The target is a secreted protein from the Streptomycetaceae, possibly a single domain of a larger chain. The binder is a nanobody.

Target sequence: MKLRSTLGACLGALTLVLSMTGSAQAAEGYFHYKYVDGWGQEQVVTLHDPQSGHCINLYAVGDDDGVPGYGPHNQTDTPVTVYLGANCEGASWRLKANGNPAKDTLELRSVRFGDPVG

Starting nanobody: QVQLQESGGGLVQAGGSLRLSCAASGNIYRIPVVGWYRQAPGKEREFVAAISFGGSTDYADSVKGRFTISRDNAKNTVYLQMNSLKPEDTAVYYCASGSGRYWGQGTQVTVSS

A model of the two together, with the target as the first chain:
Amino acid sequence: MKLRSTLGACLGALTLVLSMTGSAQAAEGYFHYKYVDGWGQEQVVTLHDPQSGHCINLYAVGDDDGVPGYGPHNQTDTPVTVYLGANCEGASWRLKANGNPAKDTLELRSVRFGDPVG
Amino acid sequence: QVQLQESGGGLVQAGGSLRLSCAASGNIYRIPVVGWYRQAPGKEREFVAAISFGGSTDYADSVKGRFTISRDNAKNTVYLQMNSLKPEDTAVYYCASGSGRYWGQGTQVTVSS
């Protein structure tokens, strides 16, 4: 039967799509954070469709680990963990997918999108 | 390099007020979050208050409504106004960057009953 075979294929295709979500390595949307530049001006940085499953160091904040980024806003479809240190080290917080801006007092130097890494 | 130095501590009666200052040498206006922490004898250091570059604040529940943090980026100074002080507020108060990279030497606050 066409309808039953089509529904079976759709269910199989849906199953493959669910399996493919583990292989799609991007958080869709925008992730924002702030930093204070060398002239004392607040800047906003945006990551578009950031890679998930990998640690991302926030390069715009420079090399001084005492001067991190701050005020993250996760407007992606994927939850994110933000880390105070580089290389996804140090104190961390979890931000929901498509959440409200975090408090401006939340600092970060790196992020990892997707499930927590233990 | 940034160096932080607290001042304004001292002895005060319960119900009184003190204003702590945290002066920075170097480029404190680049530090996005500055906070106050305190450590009482025999206790672990605890968060008191923090302020962002843009003026957003965060407070420990135990001080909310009594303490006010403020920041003057042009003077490289962060302030903690402490009102309605209680003996439980007795501690060494530290100014620190939110990252924990830069710490002051601490200033003693003693609240007598």

Residues are numbered sequentially along each chain, without an antibody numbering scheme. The site on the target combines strand residues, including Val36, Glu42 and Glu107, with loops that carry Asp64 to Pro68, Tyr70, and Lys103 to Thr105. It is rich in acidic side chains but also offers nonpolar surface.

All structures and outcomes here are computed rather than measured, with each mutation's effect inferred from a predicted complex. Every variant is made from the current lead, the best nanobody so far, and compared with it.

## Variant 1: P32L

Next to the starting design, the P32L variant is predicted to bind far worse. Pro32, in CDR1, rests against the target's Val67, Pro68 and Tyr70. With leucine there, no reliable complex emerges. Both residues are nonpolar, so proline's compact ring and its restraint on the backbone probably matter more than hydrophobicity alone.

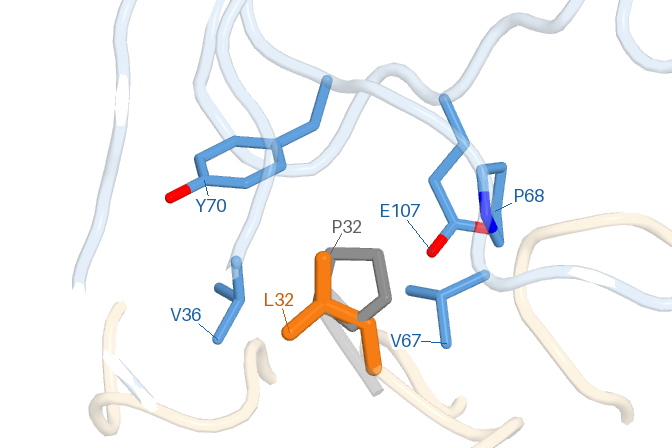
P32L near target Val67, Pro68 and Tyr70, with the old side chain in gray, the new one in orange and target residues in blue. Throughout, dashed lines are the polar contacts of just the one model drawn; only those that persist from model to model count as bonds in the text.

## Variant 2: R101Y/Y102E

With R101Y/Y102E, predicted binding deteriorates. In CDR3, Arg101 forms a salt bridge with target Asp65, and both it and Tyr102 lie against target Gly66. The new Tyr101 only grazes target Arg109, while Glu102 finds no lasting partner. CDR1 gains contacts, but the binder's Ser52 loses its hydrogen bond to target Asp104. Making CDR3 more negative beside an acidic loop plausibly hurts, though the two mutations cannot be separated.

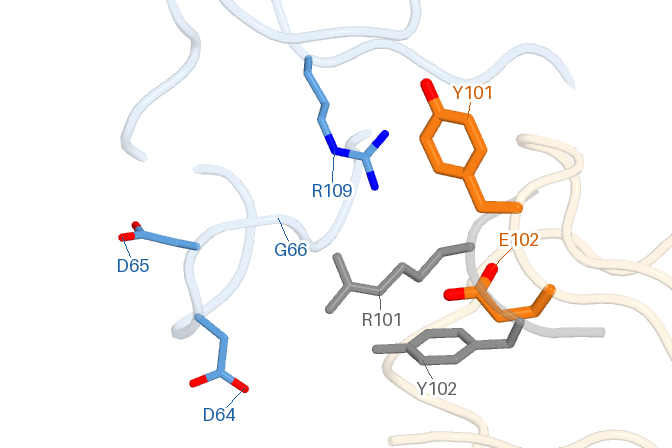
R101Y/Y102E with target Asp64, Asp65, Gly66 and Arg109.

## Variant 3: R30I

The modelled interaction of the R30I variant loses much of the lead's strength. Arg30, in CDR1, only brushes target Val36, Asp37, Gly38 and Val67, yet isoleucine leaves the nanobody's placement uncertain. Such light contacts do not explain the loss. A positive charge near an acidic surface may help, or a β-branched residue may disturb the loop.

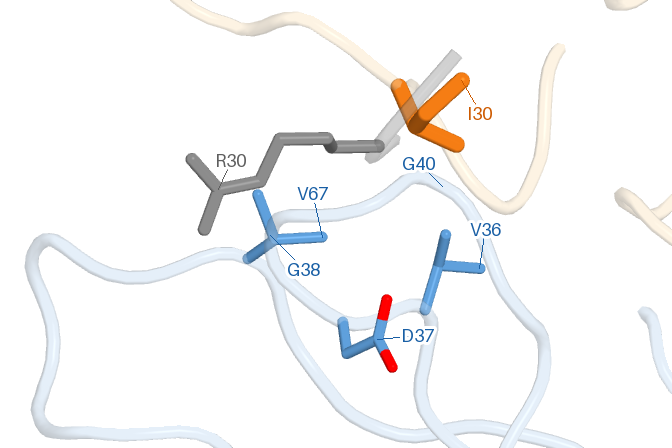
R30I beside target Val36, Asp37, Gly38 and Val67.

## Variant 4: S99Q

The S99Q variant is expected to bind worse than the current lead. Ser99, in CDR3, sits against target Pro68 and makes a backbone hydrogen bond to target Glu107. Glutamine gives up both and meets target Leu84 instead. The longer side chain probably cannot sit as close as serine does.

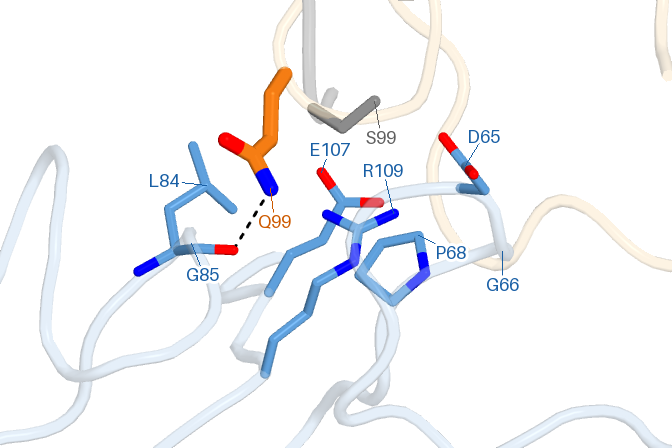
S99Q among target Pro68, Leu84 and Glu107.

## Variant 5: I51F/F53I

Computed binding falls sharply with I51F/F53I. In CDR2, Ile51 has only marginal contact with target Thr105, whereas Phe53 lies against target Val36 and Glu42. The variant has no dependable binding orientation. Added bulk at 51, the lost ring at 53, or both could be responsible.

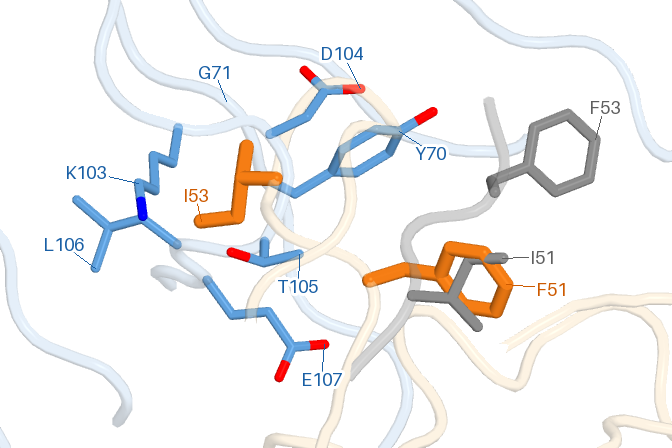
I51F/F53I laid onto the earlier design's pose, near target Tyr70, Asp104 and Thr105.

## Variant 6: V33H

The V33H variant makes a far weaker predicted interaction than the lead. Val33, in CDR1, nestles against target Thr105 and Glu107, and with histidine the complex is no longer well defined. Valine can cover the nonpolar parts of these polar residues, a fit that a larger, polar ring probably cannot reproduce.

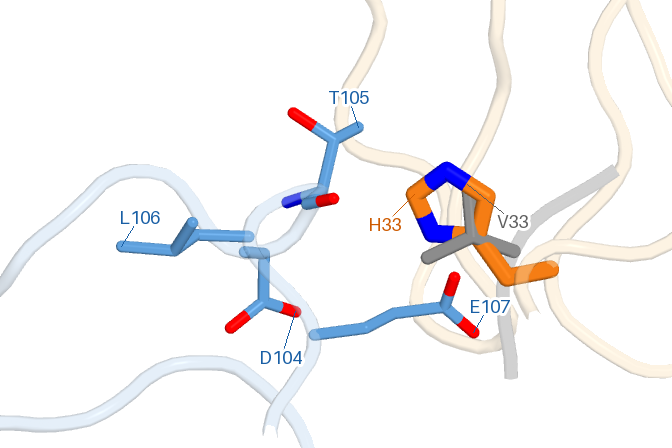
V33H laid onto the earlier design's pose, with target Asp104, Thr105 and Glu107.

## Variant 7: F53I

On its own, F53I is predicted to bind far worse than the lead. Phe53's contacts with target Val36 and Glu42 give way to an uncertain pose, so this mutation would suffice to account for variant 5. Isoleucine is hydrophobic too, which suggests that this stretch of strand prefers a broad, flat ring.

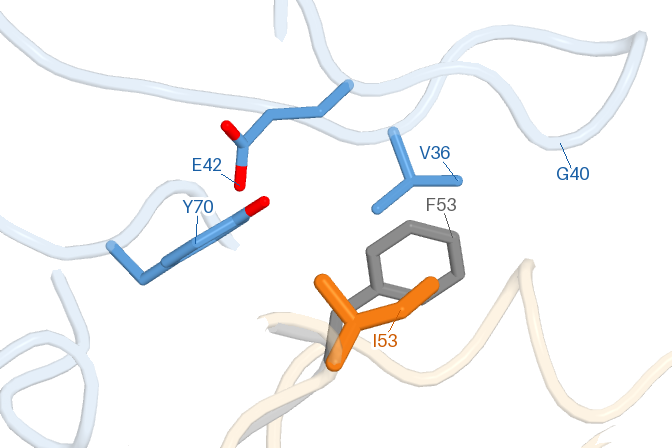
F53I facing target Val36, Glu42 and Tyr70.

## Variant 8: R30L/F53L

With R30L/F53L, modelled binding deteriorates greatly. The mutations replace Arg30, lightly touching the target around Asp37, and Phe53, lying on target Val36 and Glu42. No credible pose results. This agrees with the isoleucine variants at both positions, but neither leucine can be blamed individually.

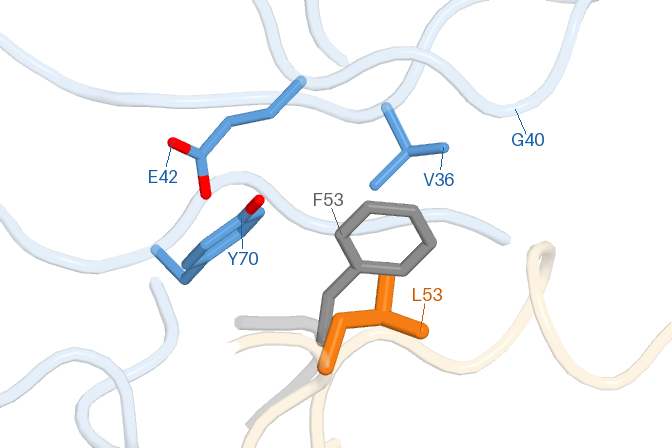
The F53L mutation with target Val36, Glu42 and Tyr70.

## Variant 9: G98R

The G98R variant loses predicted strength against the lead. Gly98, in CDR3, just reaches target Leu84 and Glu107. Arginine leans on Glu107 without forming a salt bridge, and the binder's Arg30, Val33 and Ser56 also gain contacts. These gains do not explain the outcome; the loop may depend on glycine's small size or backbone freedom.

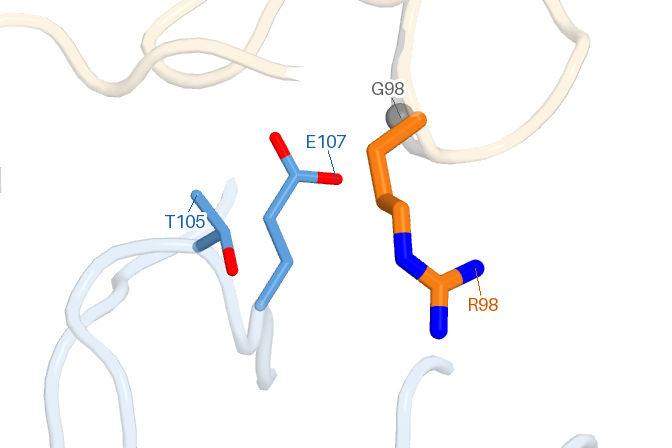
G98R near target Thr105 and Glu107.

## Variant 10: P32H

Next to the current lead, the P32H variant is expected to bind far worse. Histidine might seem able to stack on target Tyr70, but once Pro32's contacts with target Val67, Pro68 and Tyr70 are gone, the nanobody has no convincing position. As with leucine, the likely problem is losing proline's shape and rigidity.

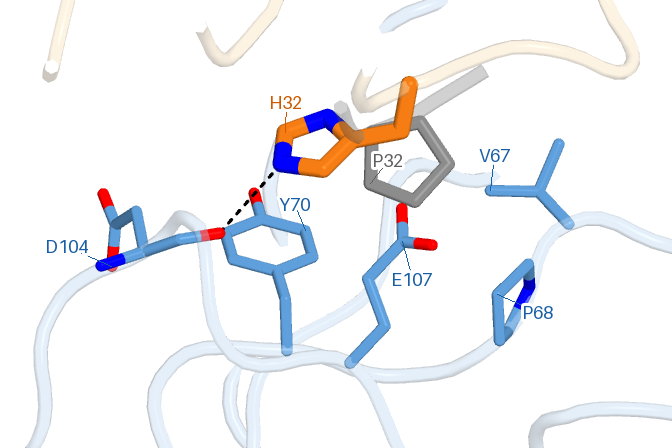
P32H against target Val67, Pro68 and Tyr70.

## Variant 11: Y102W

With Y102W, predicted binding improves, and this variant becomes the current lead. Tyr102 lies on target Gly66, while tryptophan only skims target Asp65 and Gly66, so the contacts do not account for the gain. Glycine leaves its backbone exposed to a flat ring, and the larger indole may shelter it better or help support CDR3.

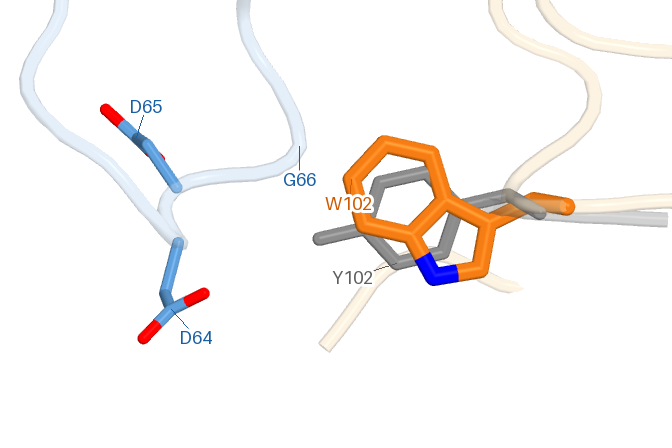
Y102W beside target Asp64, Asp65 and Gly66.

## Variant 12: Y29N/S56G

The modelled interaction of the Y29N/S56G variant gains greatly in strength, and both mutations join Trp102 in the new lead. Tyr29, in CDR1, touches target Gly40 and hydrogen-bonds to the backbone of target Gly38; asparagine merely grazes target Val36. In CDR2, Ser56 rests on target Asp104, while glycine has only faint contact with Asp104 and Thr105.

The gains appear elsewhere. The binder's Ser52 now meets target Tyr70, Ser99 meets target Gly66, and Arg101 adds a salt bridge to target Asp64. Smaller side chains may let the nanobody settle more closely, although neither mutation can take the credit alone.

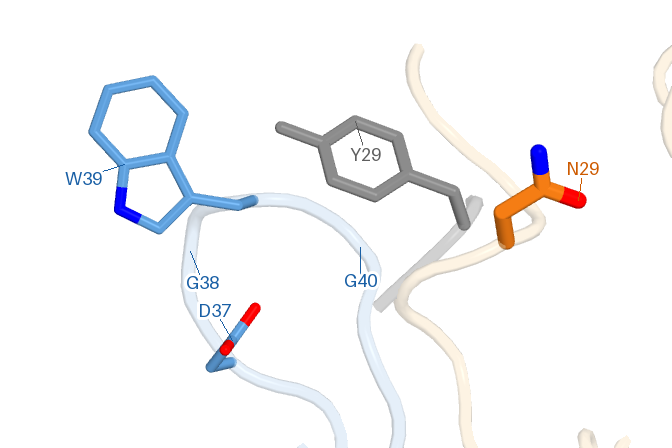
The Y29N mutation near target Asp37, Gly38, Trp39 and Gly40.

## Variant 13: T57S

The T57S variant is predicted to bind about as well as the current lead, which is retained. Threonine and serine at this CDR2 position both lie at the edge of contact with target Thr105. The methyl group that distinguishes them apparently contributes little.

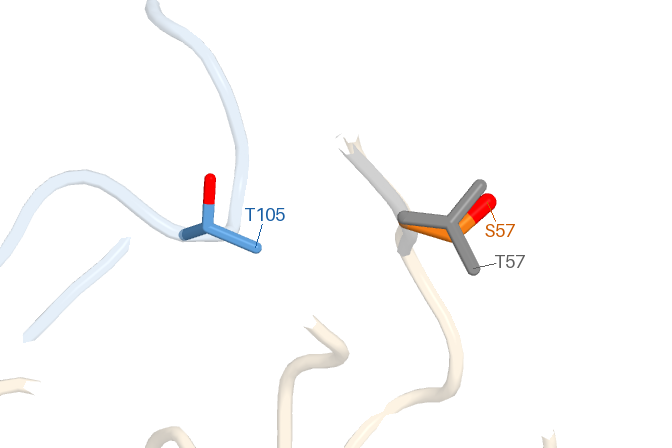
T57S next to target Thr105.

## Variant 14: V33N/G56Y

Computed binding drops steeply with V33N/G56Y, and no trustworthy pose remains. Asparagine puts a polar amide where Val33 fits against target Thr105 and Glu107. Tyrosine adds a large ring where Gly56 approaches target Asp104 and Thr105. Either could disrupt the fit along this loop.

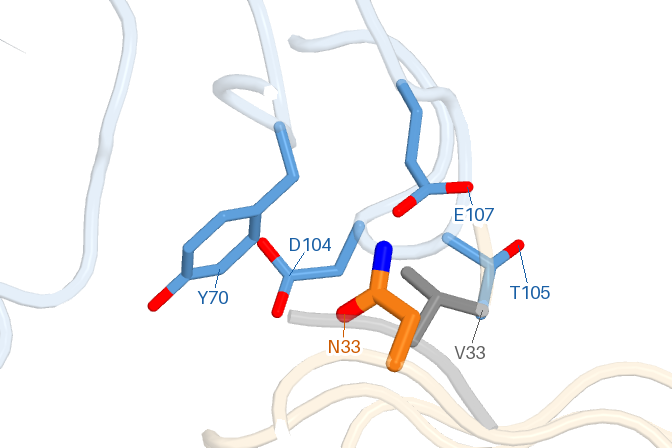
The V33N mutation laid onto the earlier design's pose, with target Tyr70, Thr105 and Glu107.

## Variant 15: A50P/G56D

The A50P/G56D variant makes a much weaker predicted interaction than the lead. In CDR2, proline keeps Ala50's contact with target Thr105. Asp56 gains packing and a hydrogen bond to the backbone of target Asp104, but brings two negative charges together.

Meanwhile the binder's Ser52 loses its hydrogen bond to Asp104 and its contact with target Tyr70, and Asp58 no longer presses against target Lys103. A new hydrogen bond from Arg30 to the backbone of target Asp37 does not compensate. Charge repulsion, backbone strain from proline, or both may unsettle CDR2.

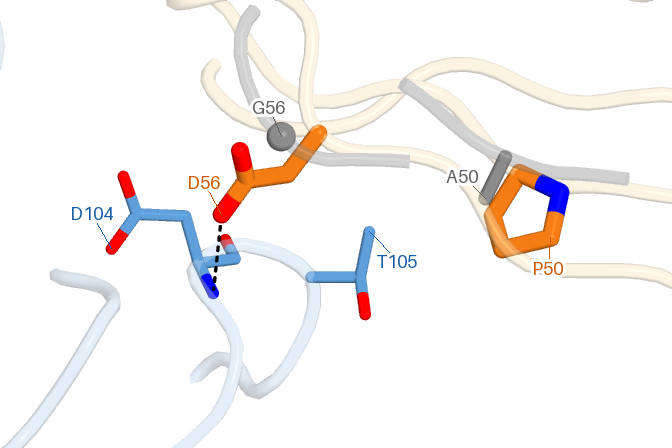
A50P/G56D beside target Asp104 and Thr105.

## Variant 16: P32E/V33A

Next to the lead, the P32E/V33A variant is expected to bind far worse, and its placement is unresolved. Glutamate brings charge to the largely nonpolar patch of target Val67, Pro68 and Tyr70. Alanine offers less surface than valine to target Thr105 and Glu107. The individual effects are unknown, but the result fits the earlier losses at both positions.

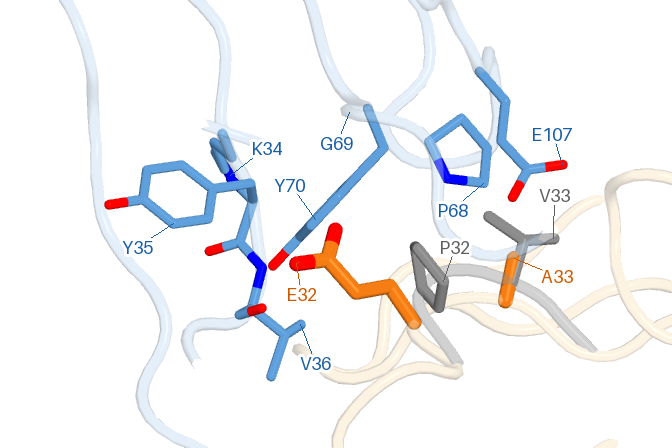
P32E/V33A laid onto the earlier design's pose, near target Val36, Pro68, Tyr70 and Glu107.

## Variant 17: D58W/G98N

With D58W/G98N, predicted binding deteriorates severely. Asp58, in CDR2, lies against target Lys103 and forms a salt bridge with it, while Gly98 only brushes target Glu107. The variant yields no reliable complex. It removes a charge pair and a flexible glycine together, so either could contribute.

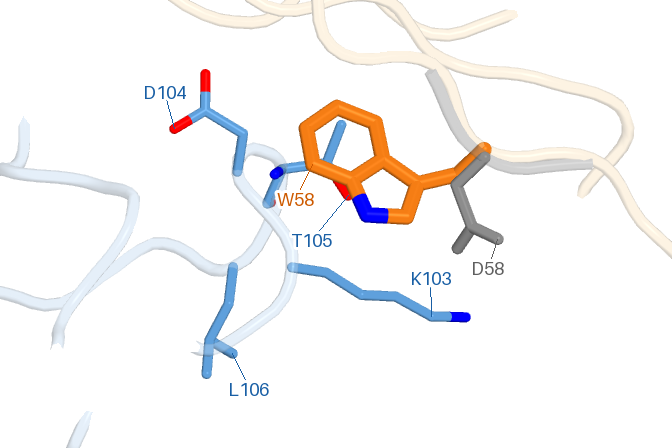
The D58W mutation laid onto the earlier design's pose, with target Lys103, Asp104, Thr105 and Leu106.

## Variant 18: D58W

D58W alone loses much of the lead's modelled strength, again leaving the pose uncertain. The loss in variant 17 therefore does not require G98N. Tryptophan can sometimes pair with lysine through a cation–π interaction, but here it apparently cannot replace a compact carboxylate opposite target Lys103.

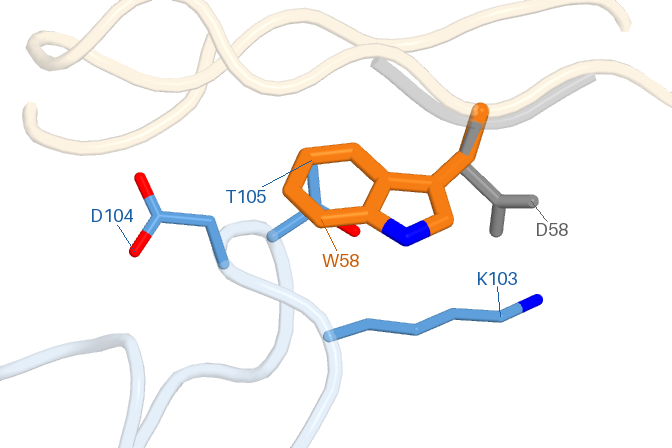
D58W laid onto the earlier design's pose, facing target Lys103, Asp104 and Thr105.

## Variant 19: W102T

The W102T variant is predicted to bind far worse than the current lead, in which Trp102 lies on target Gly66. Threonine keeps no stable contact, and its neighbours change partners. The binder's Ser99 leaves target Gly66 and Pro68 for Leu84, while Arg101 loses its salt bridge to target Asp64 and approaches the like-charged target Arg109. Arg30 gains contact with target Val67, to little avail. A large ring at 102 seems to help hold CDR3 in place.

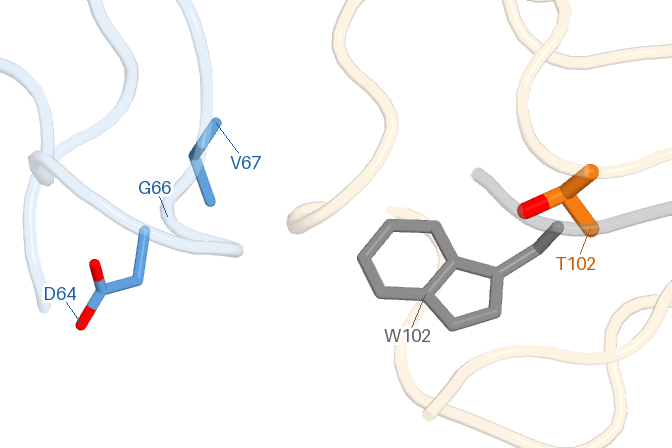
W102T near target Asp64, Gly66 and Val67.

## What the target favors

The best design overall is variant 12, carrying Y29N/S56G/Y102W. It has a confidently modelled interface and is predicted to bind far better than the starting nanobody.

Final nanobody: QVQLQESGGGLVQAGGSLRLSCAASGNINRIPVVGWYRQAPGKEREFVAAISFGGGTDYADSVKGRFTISRDNAKNTVYLQMNSLKPEDTAVYYCASGSGRWWGQGTQVTVSS

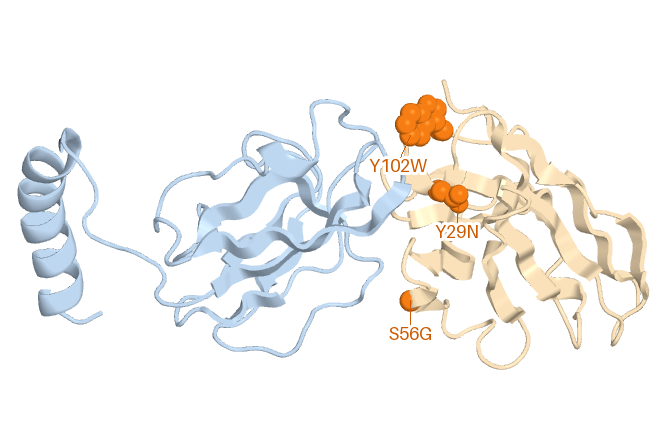
The whole final complex, with the target in pale blue, the binder in pale orange and the side chains that differ from the start as orange spheres.

The predictions favor closely fitting nonpolar side chains in CDR1 and CDR2: Pro32 on target Val67, Pro68 and Tyr70, Val33 on target Thr105 and Glu107, and aromatic Phe53 on target Val36 and Glu42. They also favor complementary charges, with Asp58 opposite target Lys103 and Arg101 opposite target Asp64 and Asp65. Arg30, which ends up against target Val36, is preferred over isoleucine.

Small residues appear to suit the close approaches. Ser52 hydrogen-bonds to target Asp104, Ser99 hydrogen-bonds to target Glu107 and the Gly66 backbone, and glycine outperforms arginine at 98. Asn29 and Gly56 are favored as a pair, and position 57 accepts serine or threonine. Position 102 prefers a large aromatic side chain over target Gly66, with tryptophan the best of those tried.

The predictions argue against replacing Pro32, Val33 or Phe53, even with another hydrophobic residue at 32 or 53, and against enlarging 98 or 99, shrinking 102 or removing the acid at 58. More tentatively, since the evidence comes from paired mutations, they discourage bulk at 56 and new negative charge beside the target's aspartates.